# Designing a minibinder for the N-terminal strand of an ATP-grasp protein

The most distinctive residue of this site is a phenylalanine near the target's N terminus, on a strand that lies beside a helix. The target is an ATP-grasp domain-containing protein from Hyphomicrobiales, possibly just one domain of it, and the binder has 63 residues. All structures and binding outcomes here are computational estimates, and none has been measured.

Target sequence: MLFGPLDFDFLYAIHSHAIFDGHELLTPAIAAYRGVPCLGASAPTRAISEDKVLAKQVAVSAGLDVAGHQIISSSDVDRNGFHLPGSWILKPRGGIASDAVIKVDSEADWPGALTAISDPRHEGRDFIAEEFVPGLNLTVPVVEGFPPGSLTVFQETGRPGDNVLTNEGKRGLNNTYTSAPYDGPGAKEALKATADMAAQVSPFDYARFDFRYDPATRRTVFIEVNIACNMAPASAVYRAAALHGIKYEELVAHVLTYSFRRQRKGPKASPKPASTPSKAHADRTPRAL

Starting binder: EEIIELSDDVSIVIDPDGNNIVIVDDSGTVVPAKLLEASENYVLVKWKDPEDGEYYKLLILIL

The two are predicted to dock like this:
Amino acid sequence: MLFGPLDFDFLYAIHSHAIFDGHELLTPAIAAYRGVPCLGASAPTRAISEDKVLAKQVAVSAGLDVAGHQIISSSDVDRNGFHLPGSWILKPRGGIASDAVIKVDSEADWPGALTAISDPRHEGRDFIAEEFVPGLNLTVPVVEGFPPGSLTVFQETGRPGDNVLTNEGKRGLNNTYTSAPYDGPGAKEALKATADMAAQVSPFDYARFDFRYDPATRRTVFIEVNIACNMAPASAVYRAAALHGIKYEELVAHVLTYSFRRQRKGPKASPKPASTPSKAHADRTPRAL
Amino acid sequence: EEIIELSDDVSIVIDPDGNNIVIVDDSGTVVPAKLLEASENYVLVKWKDPEDGEYYKLLILIL
Repeated sequence: MLFGPLDFDFLYAIHSHAIFDGHELLTPAIAAYRGVPCLGASAPTRAISEDKVLAKQVAVSAGLDVAGHQIISSSDVDRNGFHLPGSWILKPRGGIASDAVIKVDSEADWPGALTAISDPRHEGRDFIAEEFVPGLNLTVPVVEGFPPGSLTVFQETGRPGDNVLTNEGKRGLNNTYTSAPYDGPGAKEALKATADMAAQVSPFDYARFDFRYDPATRRTVFIEVNIACNMAPASAVYRAAALHGIKYEELVAHVLTYSFRRQRKGPKASPKPASTPSKAHADRTPRAL
Repeated sequence: EEIIELSDDVSIVIDPDGNNIVIVDDSGTVVPAKLLEASENYVLVKWKDPEDGEYYKLLILIL
């Protein structure tokens, strides 16, 4: 067994490759079974955040705007009930889903898109058809336990997978990925939405909340929460910390300390009330006279 | 500094002071800890909780 006989107090999983949908749930579940802390969100929280339908339902219950969407089984490719206007994104419902993203720009694109998701490699998977919300990609990294006001909205450009349907097979014209602080229209809404959604999925130690802002409609639309994002020096999480003068070692030390201490069982004595006499009397006035 | 290869895609670099390890994979994660043991799928490190000053064994799974 990979770590069965090992003696350890704290567990952290770094996922380099997806093995199967939901494999990120194994580590926190094993840690919970063994009674030891595990860095990151619990297995139930990861399951919700990695399911794009369930994550949207939680977001809606917290008052967030979400894109219109419809579930499509990979085994049922009939075009039933698509009445949403405009452009669509087809993507896997769960897992590390970005490798199967297909943009549908018009009704003519649907047959090809449905054929692509019917590929046997997707057998047994649900997909979602999600309203494409044009505009800016906004990201809000969050590290729990940091002082208030450390949140920064970033505008990101050149994400892999944009226009995948129209440009696959050509020589890669990869846009350079950029991420920069953003305080324009939609930023305040993204910050509020982040706080509201974070309250639903806390604790998670650190995460990244993704939105799209459409300036034409002024909608700030929740896309997903990345509760298992990486914490490398190039990460959005560190980029946010660095803007506030936090060194990388300080970020990692904080995350480890915060996560370990919120989960460790310790011989903490319950606070006792100070030794105060119990009183059971009402106000009374001395009797003069 | 020391380099320990765990697999074709993953290695560990120990800084000259021995106070940090770097897991060299797609993430490049840096952990402020001292190496105790390394294997193809995990790294076991000695990590100091700065609040109580005690050392704890942190198991880092590389999956």

That phenylalanine is F10. The binder's last strand pairs with the target's backbone from D9 to S16, while other binder residues meet the target helix bearing Y248, L256, F260 and R261. Each variant is made from the best design so far and compared with it.

## The aromatic patch and the strand pair

Introducing W47->N is predicted to lower binding. The binder's tryptophan reaches from the second-to-last strand to the target's F10, L256, T257 and F260, whereas asparagine only grazes L256. Binder Y56 and L58 pick up some of the vacated surface, though Y56 loses its hydrogen bond to target R264. A small polar side chain probably cannot cover this largely hydrophobic patch. W47 stays.

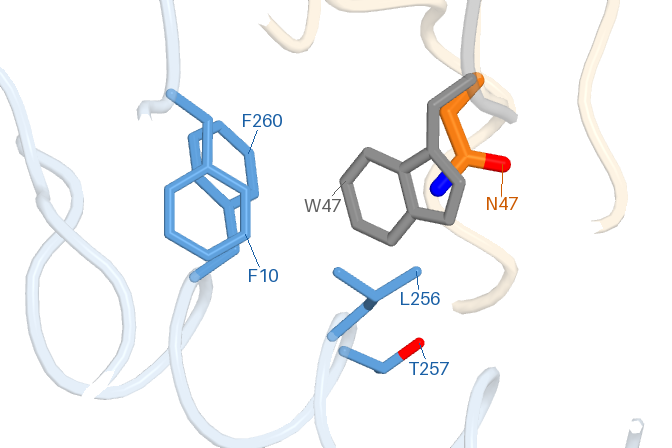
W47->N beside target F10, L256, T257 and F260, with the old side chain gray, the new one orange and target residues blue. Dashes in these pictures mark polar contacts in a single prediction; the text follows the consensus of the predictions, so the two can differ.

Modelled engagement of the target by the L44->F variant is about unchanged. Leucine, on the same binder strand, hardly reaches the target's D7 and F8, while phenylalanine rests against F8. Binder Y42 also trades target L6 for M1. The added aromatic contact seems to buy little, and the edit is not kept.

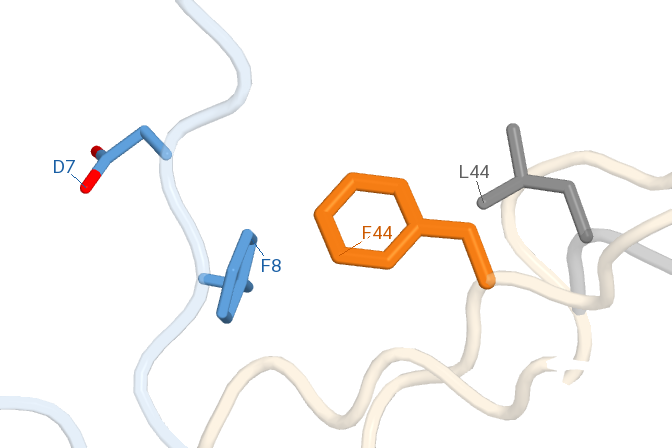
L44->F with target D7 and F8.

Consider V31->N + L59->F + L61->F. Predicted affinity falls, and the binder shifts on the target. Both phenylalanines keep the backbone pairing, and F59 keeps the leucine's partners, but F61 loses target L11 and A13. Binder N31, like the valine, only skims the target helix. The rings may be too bulky for the strand pair, but no edit is tested alone, and all are dropped.

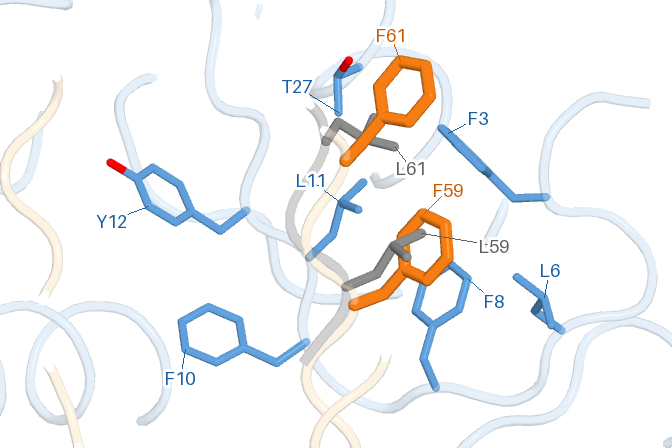
L59->F and L61->F with target F3, L6, F8, F10, L11 and Y12.

## The loop at Y12 and the nearby strands

T29->L is probably a better binder, by the computed estimate. In this binder loop, threonine leans on target I14. Leucine instead settles against the target's Y12 and M231, and its backbone hydrogen-bonds to Y12. A larger, wholly nonpolar side chain plausibly fills the hydrophobic space between strand and helix better. This becomes the best design so far.

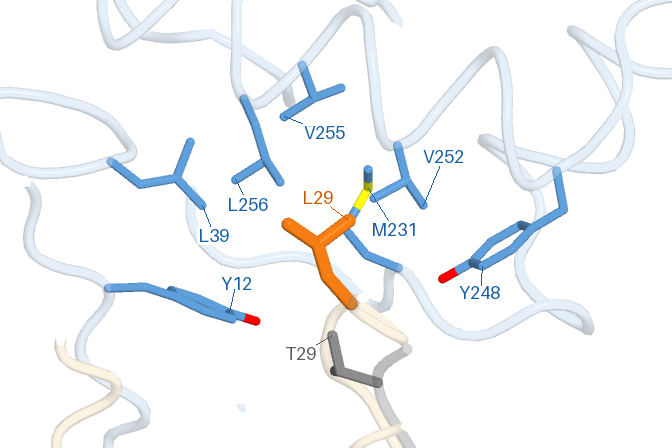
T29->L among target Y12, L39, M231, Y248, V252, V255 and L256.

According to the prediction, L58->I makes the binder no better or worse at holding the target. This residue of the pairing strand keeps target F10 and exchanges L11 for L256, while binder W47 loses touch with F10. Either aliphatic shape appears to serve, and leucine remains in the best design so far.

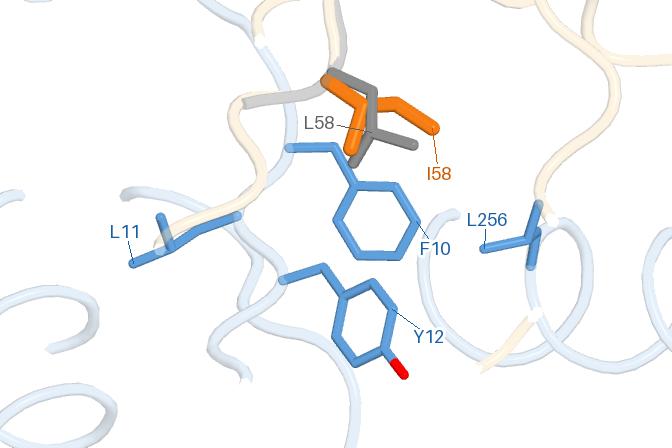
L58->I with target F10, L11, Y12 and L256.

Introducing L36->I is expected to leave binding intact. Neither side chain at this binder strand position makes lasting contact with the target, so a conservative swap has little to act on. Binder L29 gains contact with target V252 without evident benefit. The edit is set aside.

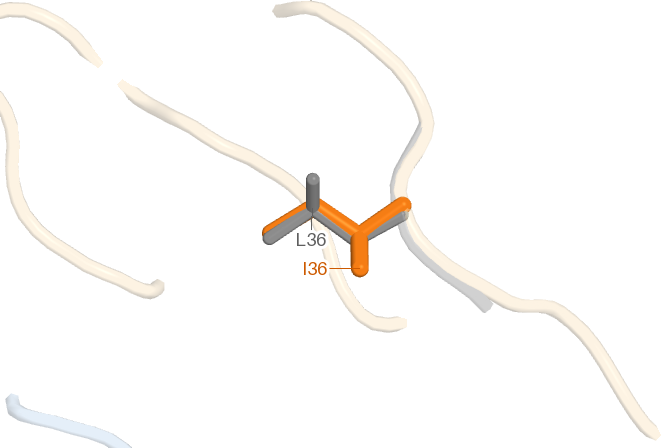
L36->I, with no target residue close enough to draw.

## The strand pair and its flanks

Engagement by the L44->F + E51->N + L59->R variant is predicted to wane. On the binder, F44 lies against target D7 and F8, and N51 hydrogen-bonds to R261 but leaves T257. Binder R59 keeps the strand pairing and bonds to the backbone of target F3, but gives up M1. Salt bridges from binder D49 to R261 and binder K57 to D7 disappear.

Since L44->F was neutral on the starting design, suspicion falls on the other edits. A charge against the target's greasy F8 and L11 is a plausible cost, though it is not isolated. None of these edits is kept.

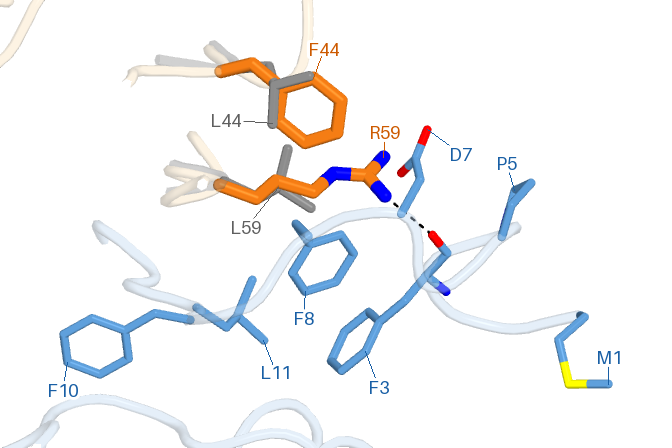
L59->R and L44->F with target M1, F3, D7, F8, F10 and L11.

Take G28->M next: predicted affinity is neither raised nor lowered. The binder's loop glycine makes a backbone hydrogen bond with target A232, which methionine replaces with packing on P233. Binder L63 also loses contact with target H15. Gains and losses may roughly cancel, and glycine stays.

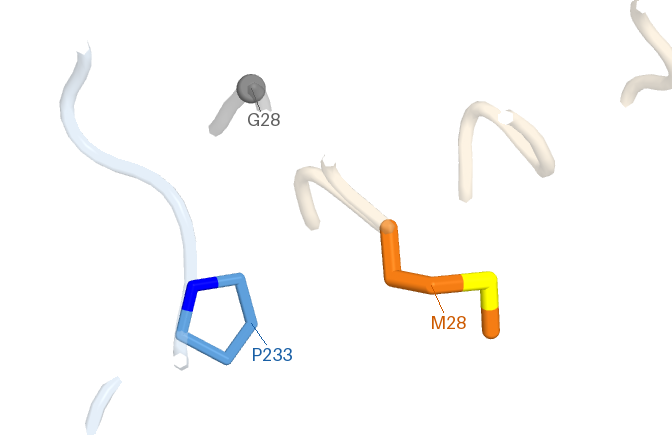
G28->M near target P233, with the old binder laid onto the new pose.

L63->V comes out of the calculation as probably a neutral change. The binder's last residue keeps its backbone bonds to target I14 and S16 and its packing on H15, losing a bond to H17 and gaining contact with H23. The backbone seems to do most of the work here. Leucine is retained.

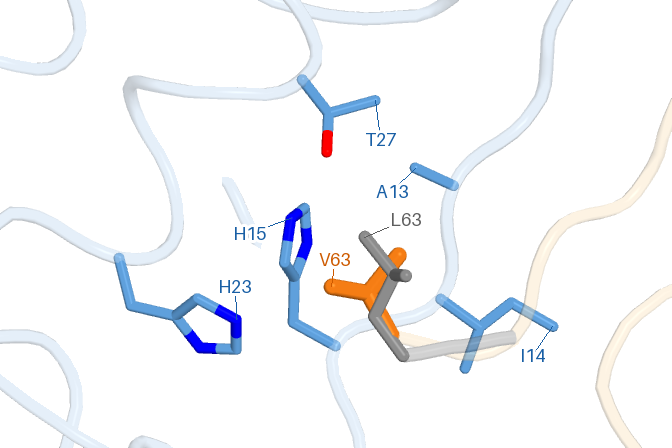
L63->V with target A13, I14, H15, H23 and T27.

## The loops and the polar rim

According to the prediction, V30->H + E51->K + L58->I makes the binder better at holding the target. Binder H30 keeps the valine's packing on target P233 and Y248, along with the backbone bond to Y248. Binder K51 lies along target T257 and R261 as the glutamate did. I58 holds target F10 but loses L11, and W47 again lets go of F10.

These contacts do not explain the gain, and lysine beside arginine is no obvious electrostatic improvement. L58->I was neutral alone, which points toward the other edits or the combination. The whole set is carried forward as the best design so far.

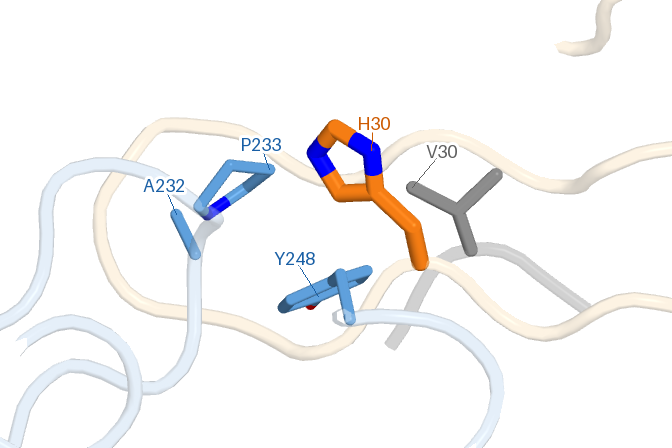
V30->H with target A232, P233 and Y248.

Introducing S27->E is predicted to weaken binding. The binder's loop serine sits lightly along the target's C229 to A232. Glutamate instead presses on target N230 and R171, without forming a salt bridge. A longer, charged side chain may fit poorly so close to the target loop, so serine stays.

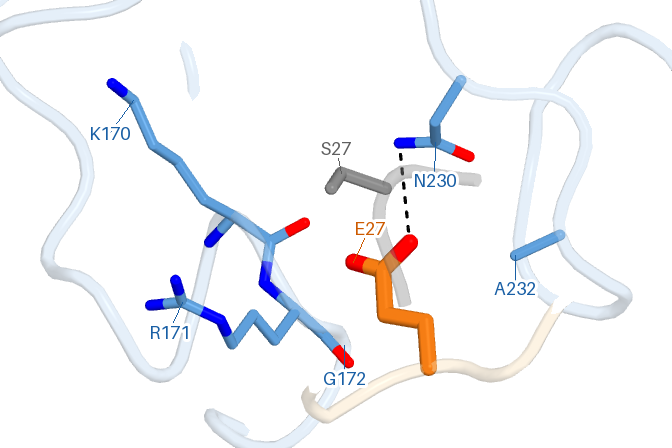
S27->E near target K170, R171, G172, N230 and A232, with the old binder laid onto the new pose.

Computed engagement by the E40->P variant holds steady. This binder loop position has no persistent target contact with either residue, and the loop apparently tolerates proline. Binder L29 picks up target L256, with no clear effect. The edit is not adopted.

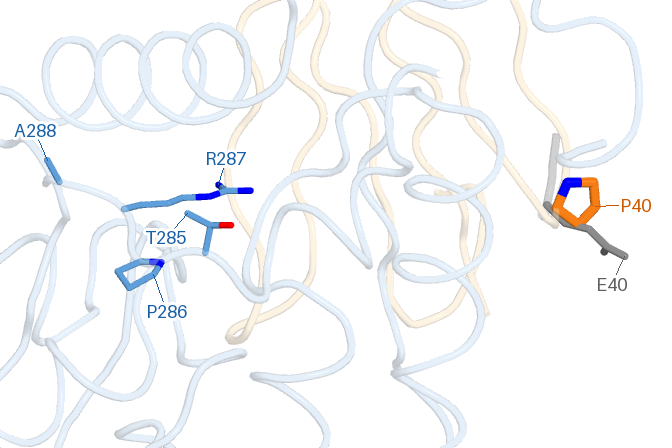
E40->P with target T285, P286, R287 and A288.

Now consider Y56->E. Predicted affinity drops sharply. The tyrosine, on the binder's pairing strand, lies against target D9 and F260 and hydrogen-bonds to R264. Glutamate still touches F260, but loses that bond and puts a negative charge next to D9. The salt bridge from binder D52 to R264 goes too. Repulsion and the missing ring probably both contribute, and Y56 stays.

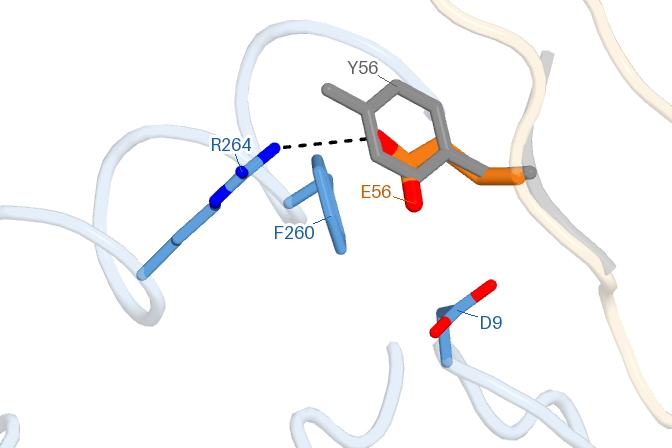
Y56->E with target D9, F260 and R264.

D25->P is, by prediction, probably a better binder. The aspartate, on a binder strand, bonded to target S16 in the starting design but by now only brushes A232. Proline packs against target I14, as does binder V10, and binder H30 gains contact with A232. Replacing an underused charge with a rigid nonpolar ring likely suits this hydrophobic spot. The edit is kept.

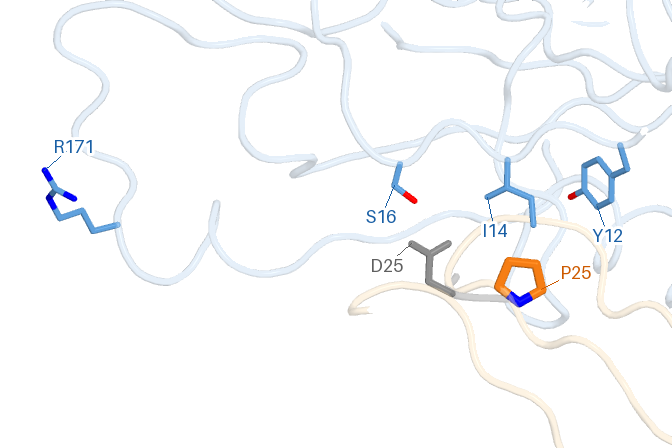
D25->P with target Y12, I14, S16 and R171.

## The whole interface

The best design overall carries D25->P + T29->L + V30->H + E51->K + L58->I. It is predicted to bind far better than the starting design, and its modelled interface is a confident one.

Final binder: EEIIELSDDVSIVIDPDGNNIVIVPDSGLHVPAKLLEASENYVLVKWKDPKDGEYYKILILIL

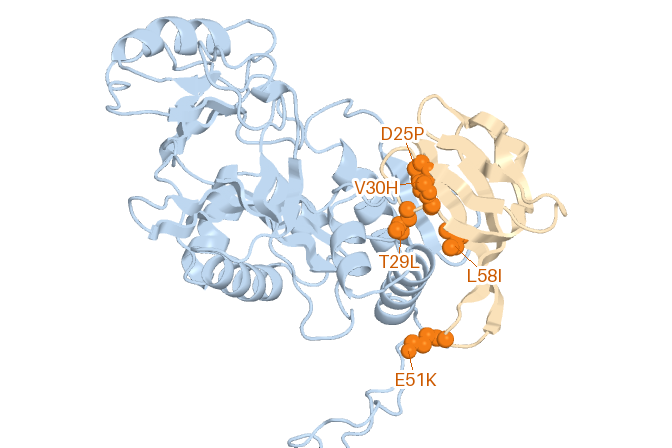
The final complex, with the target pale blue, the binder pale orange and side chains that differ from the start as orange spheres.

The predictions favor a binder whose residues 57 to 63 pair with the target's D9 to S16 backbone, with aliphatic side chains along that strand. Leucine or isoleucine serves at binder position 58, and leucine or valine at 63. Leucines look safest at 59 and 61, although the alternatives were tried only alongside other edits.

Against the target helix, they favor large aromatics: binder W47 on L256 and T257, and binder Y56 on F260, bonded to R264. Binder D49 and D52 supply negative charge for the target's R261 and R264. Nonpolar L29 suits target Y12 and M231, and P25 suits I14, while H30 and K51 are supported only as part of a combination.

The changes the models disfavor are a small polar residue at binder position 47, a glutamate at 27 against the target loop and, most of all, an acid at 56 beside the target's D9.